Researcher: The target is the IIA component of a glucose-subfamily PTS system from Bacillota: MLRFFKPKNQKIEVYSSNSGCLYALEQVKDDIFSTKMMGEGIAIKTDDAYVFSPISGTIEMIADTKHAVIVKNESVNILVHVGVDTCMYKGEGLQVLTTKNAEVKVGDPLIKVDRQFFKEKNINTDTILIFMDCESERIQLYSENLVTQGKTAIASICNKKQ

The starting design is a 94-residue minibinder: MKELTIEELEEIVKENFPDNVEEYMMKFADNKEDKKEIKKFIKKVRELKKAGYSDKAIFAYMYIDVDDIFGSKEFRNLMRNNLKIIFIFFKEEK

In silico complex, binder last:
Amino acid sequence: MLRFFKPKNQKIEVYSSNSGCLYALEQVKDDIFSTKMMGEGIAIKTDDAYVFSPISGTIEMIADTKHAVIVKNESVNILVHVGVDTCMYKGEGLQVLTTKNAEVKVGDPLIKVDRQFFKEKNINTDTILIFMDCESERIQLYSENLVTQGKTAIASICNKKQ
Amino acid sequence: MKELTIEELEEIVKENFPDNVEEYMMKFADNKEDKKEIKKFIKKVRELKKAGYSDKAIFAYMYIDVDDIFGSKEFRNLMRNNLKIIFIFFKEEK
């Protein structure tokens, strides 16, 4: 069968990048995030030493200051962003564990975060996930508050129909 | 939080006419490093436009580039605060 239709129920799951507590993007203290200028998203308050991939896909981009990566697949591009203002130390306190164009799976480690380093500087290190360039009607955010990295689905994204 | 309307953002752009995006951004520079960072930022955005990225994707990359390129907290915050206006300047380029 070379032609295959899956129009109504085709979707993917997005998993939490961290274990911790979800909160709404509107509560992030940066207006570009909180007003959804880059798209819908969610934030995760966490103490994990690592930030893990929320989807299976390919690494599209790694920020020079190591605070963000973009993971993509055929359904969505996800910006995985560590905190707000973590870039001001030019990569200190952050270690990227992947490379551009690498294949990753849900739960693969992407960034190691020295949370104590940033805590001592009063810098927010919560993980912020943005569903880039994705129509809001394709996104269903789930209502779980407490999440386990790589195991708890936090959203689904419906594929576009033909 | 109240977002500026398209009309309000366009009026700010018109108030700075005939400046181009480089001239507009250079008004915020205090030193040679600021100017070097602005030129690097503009080059990267133009590369994204040439590559055919959507407007929303370009804006997301601009936000990341503000973090990557502008080293001082004060200058980075100034660029963030003006990012919507800067984006409109880029949208109006060919």

Where do they meet?

Modeller: Mainly where binder helices 4 and 5 cover a hydrophobic patch including target I32, F33, M37, M38, M61, I70 and L79. Target H67, H81, D30, E60 and D85 offer polar partners. Every structure and binding outcome here is predicted by computation, not measured.

Researcher: Does E3H bring about stronger binding than the start?

Modeller: No, predicted binding is about the same. This loop glutamate hydrogen-bonds to target T35; histidine rests against target D31 instead, while binder Y53 gains a hydrogen bond to target E60. The changes may cancel. The starting design stays.

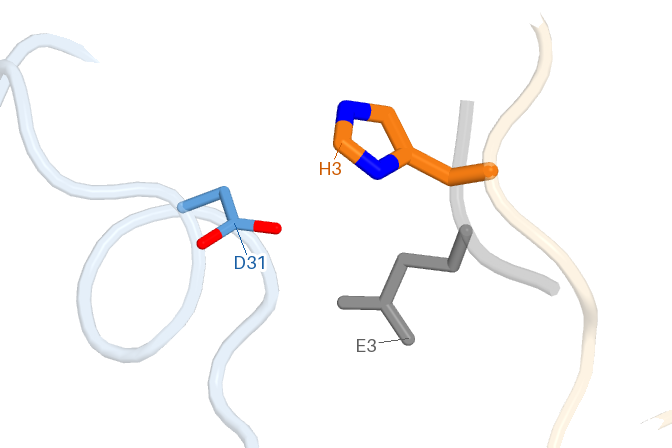
E3H beside target D31, with the old side chain gray, the new one orange and the target blue. Only one of the repeated predictions is pictured each time, with dashes for its possible hydrogen bonds; some don't hold up in repeat predictions, and the text doesn't count them.

Researcher: Would ordering D67N+R80S give me a better binder?

Modeller: No, an equivalent one is predicted, so neither edit is kept. On helix 4, N67 still touches target C87 but loses hydrogen bonds to target H67 and H81. On helix 5, S80 gives up salt bridges to target D30 and D85. The contacts don't explain why this costs so little.

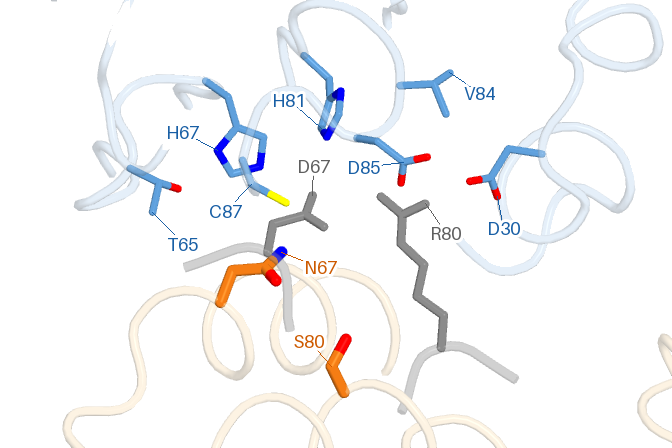
D67N+R80S with target D30, H67, H81, D85 and C87.

Researcher: True or false: with Y53K+A57E, the binder no longer binds as well.

Modeller: False; it is predicted to bind better, and both edits carry forward. Loop residue Y53 only grazes target E60, whereas lysine forms a salt bridge with it. On helix 4, A57 has no lasting contact, but glutamate hydrogen-bonds to target N77 and touches M132, despite the like charge of target D133 nearby. Either edit could be responsible.

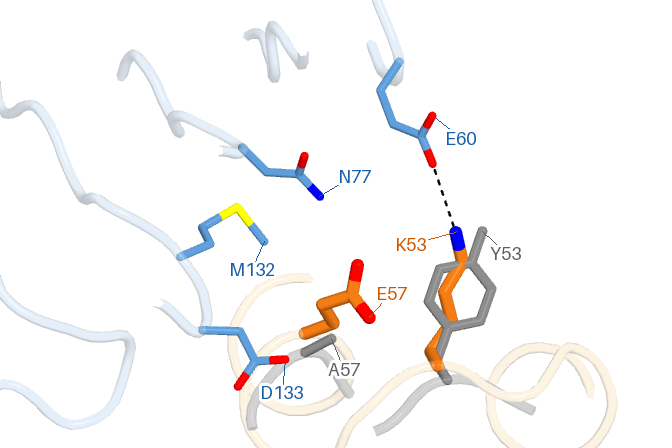
Y53K+A57E with target E60, N77, M132 and D133.

Researcher: Were the binder to carry K49R+Y63H, how would it fare?

Modeller: Far worse than the best design so far, the prediction says, so both are dropped. Position 49, on helix 3, stays off the target. On helix 4, H63 keeps tyrosine's packing against target I32, F33, M38 and H81 but loses the hydrogen bond to target D30. That may matter, though this trial doesn't separate the edits.

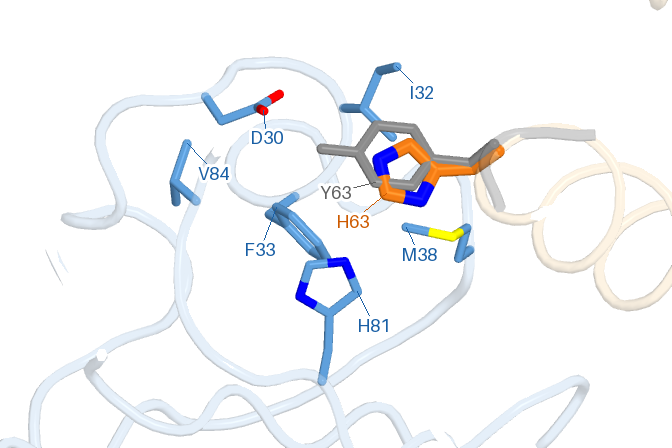
Y63H with target D30, I32, F33, M38 and H81.

Researcher: Does the F59V variant still hold onto the target as well?

Modeller: Yes, and even better in the prediction, so it is kept. On helix 4, valine retains target M37 and M38 but releases target I32, which binder K84 now touches. The smaller side chain may let the helices settle more comfortably.

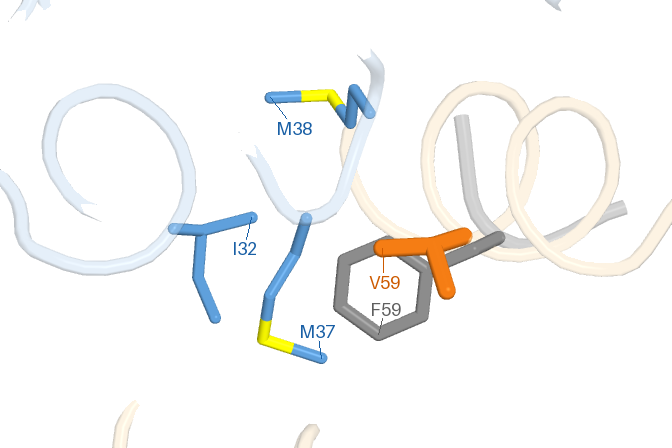
F59V with target I32, M37 and M38.

Researcher: Does R80Y strengthen binding?

Modeller: No, predicted binding weakens sharply, and R80 stays. Arginine pairs with target D30 and D85 and hydrogen-bonds to the backbone of target V84; tyrosine makes no stable contact. Since serine is tolerated alongside D67N, a bulky ring fitting poorly may matter as well as the lost charge.

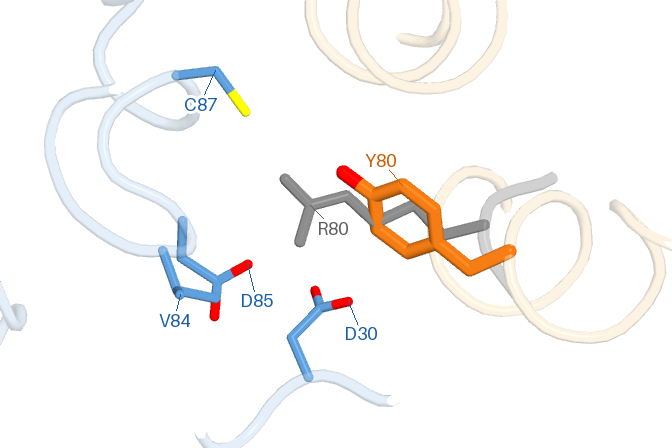
R80Y with target D30, V84, D85 and C87.

Researcher: Would ordering Y61R+R80Y improve on what I have?

Modeller: No, a far worse binder is predicted, so neither is kept. On helix 4, R61 replaces a hydrogen bond to target E60 with a salt bridge, but loses packing against target M61 and M132. Y80 again forfeits its salt bridges. R80Y is damaging alone, so the effect of Y61R is unclear.

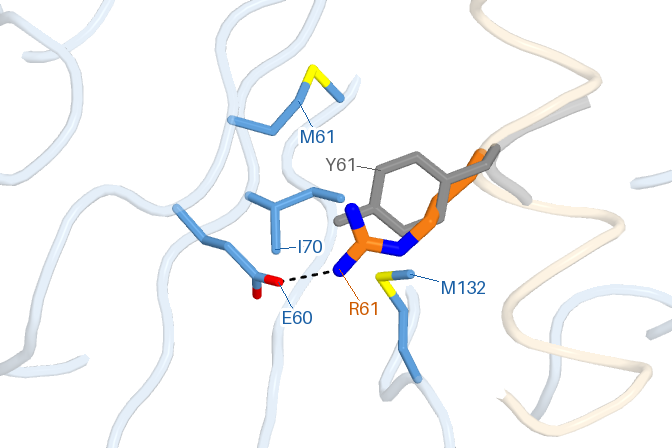
Y61R with target E60, M61, I70 and M132.

Researcher: True or false: D19G+D68N binds less well than the best design so far.

Modeller: True, as modelled, and both are discarded. Loop position 19 is off the interface. On helix 4, N68 removes a like-charge pairing with target D64 and still bonds to T65, but loses target A63 and the D64 backbone hydrogen bond. Those losses may outweigh the relief, or glycine may loosen its loop.

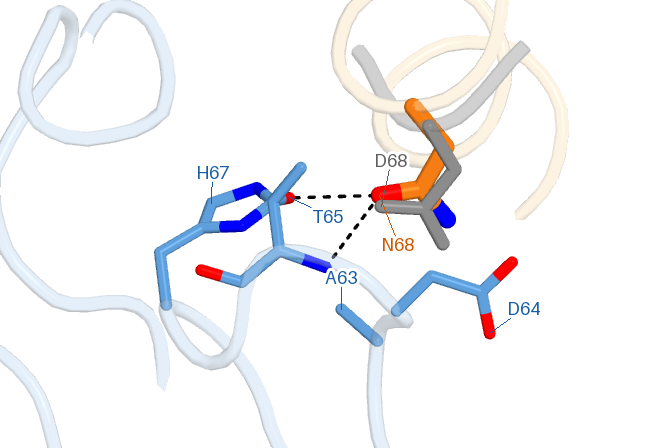
D68N with target A63, D64, T65 and H67.

Researcher: How would the binder fare with T5S?

Modeller: It is expected to be on par, so T5 stays. Neither side chain at this loop position engages the target.

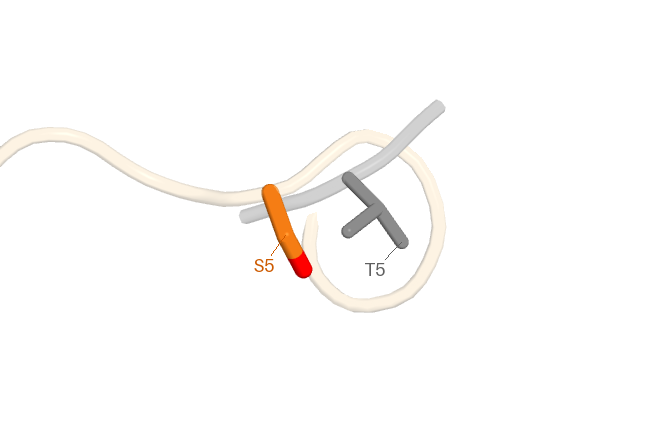
T5S, with no target residue close enough to be drawn.

Researcher: Does the Y63F variant hold on as well as before?

Modeller: No, it is predicted to hold less well and is dropped. Phenylalanine keeps the ring's packing partners but lacks the hydroxyl that bonds to target D30. Binder R80 also loses its bond to the target V84 backbone. This suggests position 63 benefits from a polar group as well as a ring.

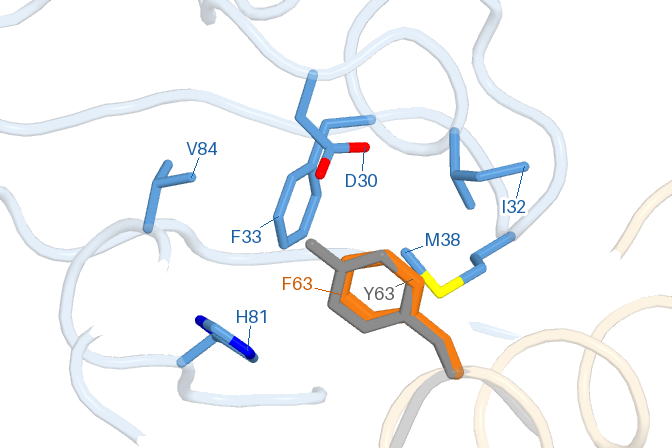
Y63F with target D30, I32, F33, M38, H81 and V84.

Researcher: Does D67R bring about stronger binding?

Modeller: No, computed binding roughly matches, so D67 stays. Arginine abandons target H67 and C87, and binder D68 loses some contacts. Meanwhile binder R80 gains target D31 and I32, and binder F87 reaches target M37, perhaps compensating.

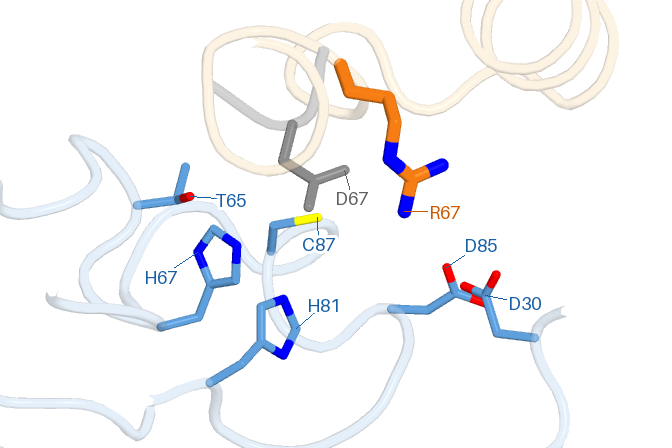
D67R with target T65, H67, H81 and C87.

Researcher: Would ordering Y63H+K91L give me a better binder?

Modeller: Yes, a better one is predicted, and both edits carry forward. H63 loses target D30 but now hydrogen-bonds to target H81, still lying against I32, F33 and M38. Position 91, on helix 5, has no steady contact either way. Binder I6, I64 and F70 gain contacts with target D31, I70 and K90 respectively, while binder K53 loses its salt bridge. The H81 bond, absent with K49R+Y63H, may explain the contrast, but the partner edit differs and V59 is now present.

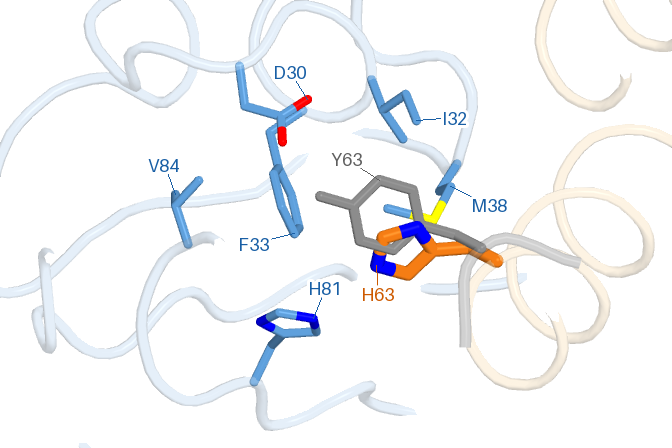
Y63H with target D30, I32, F33, M38 and H81.

Researcher: True or false: with R76H+R80Y, the binder no longer binds as well.

Modeller: True, predicted binding is weaker, so both arginines stay. On helix 5, H76 still touches target M88 and Y80 target I32, but their respective salt bridges to target D85 and D30 disappear. Packing alone seems a poor substitute beside these acids.

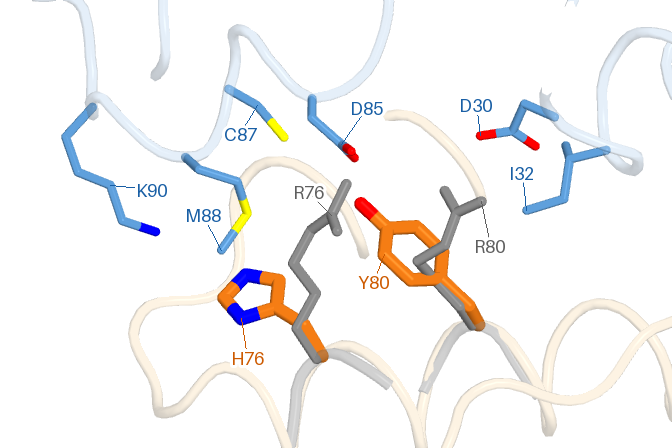
R76H+R80Y with target D30, I32, D85 and M88.

Researcher: Were the binder to carry Y61H+R80H, how would it fare?

Modeller: Far worse, by prediction, and neither is kept. H61 retains target M132 but loses E60, M61 and I70. H80 touches target I32 without the salt bridge to D30. Histidine is shorter and mostly neutral, which could hurt at either position.

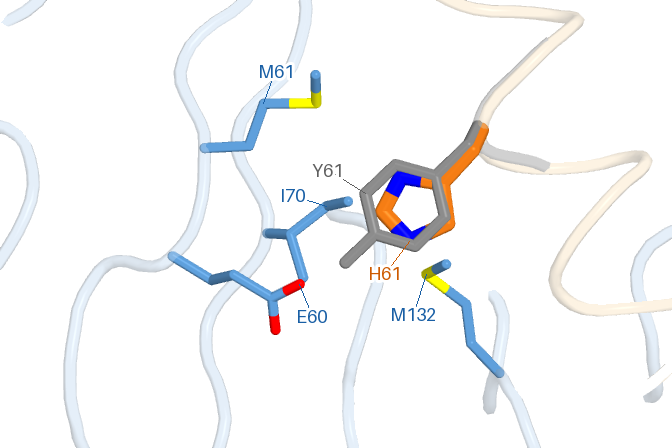
Y61H with target E60, M61, I70 and M132.

Researcher: Does the K56S+V59F variant still hold on as well?

Modeller: No, it is predicted to do far worse and is dropped. On helix 4, K56 touches target M38, and V59 touches target M37 and M38. The variant cannot be placed reliably, so its contacts offer no explanation. It reverses a helpful edit, but K56S may contribute too.

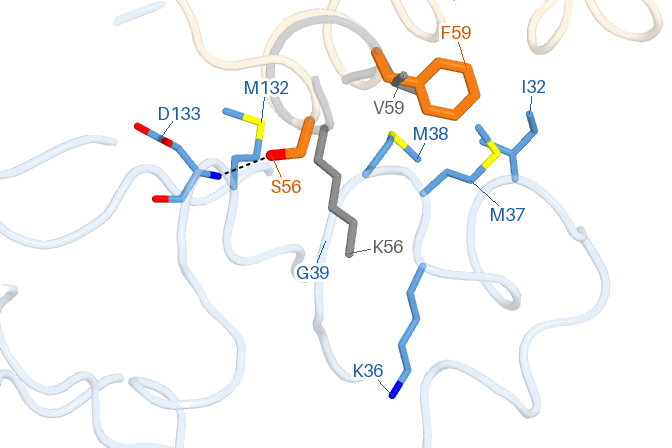
K56S+V59F with target I32, M37, M38 and M132.

Researcher: Which design comes out best?

Modeller: The one carrying Y53K+A57E+F59V+Y63H+K91L, with a confidently modelled interface and far better predicted binding than the start: MKELTIEELEEIVKENFPDNVEEYMMKFADNKEDKKEIKKFIKKVRELKKAGKSDKEIVAYMHIDVDDIFGSKEFRNLMRNNLKIIFIFFLEEK

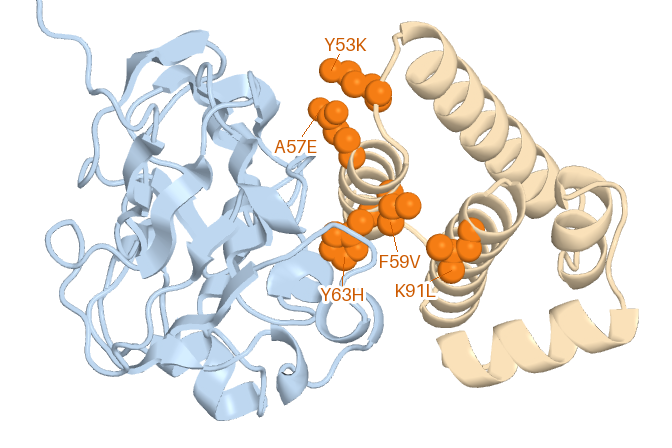
The final complex, target pale blue and binder pale orange, with side chains that differ from the start as orange spheres.

Researcher: What does this target want from a binder?

Modeller: The predictions favor a helix that covers the hydrophobic patch with compact side chains, binder V59, A60 and I64, though only position 59 among these is varied. Beside them, they favor rings that also hydrogen-bond: binder Y61 to target E60, and tyrosine or, depending on context, histidine at 63, to target D30 or H81 respectively.

Around the edge, they favor binder D68 against target D64 and T65, binder R76 and R80 facing target D85 and D30, and Y53K+A57E as a pair. Binder positions 3, 5 and 67 tolerate the edits tried. The predictions argue against phenylalanine at 59 or 63, and against a ring in place of R80.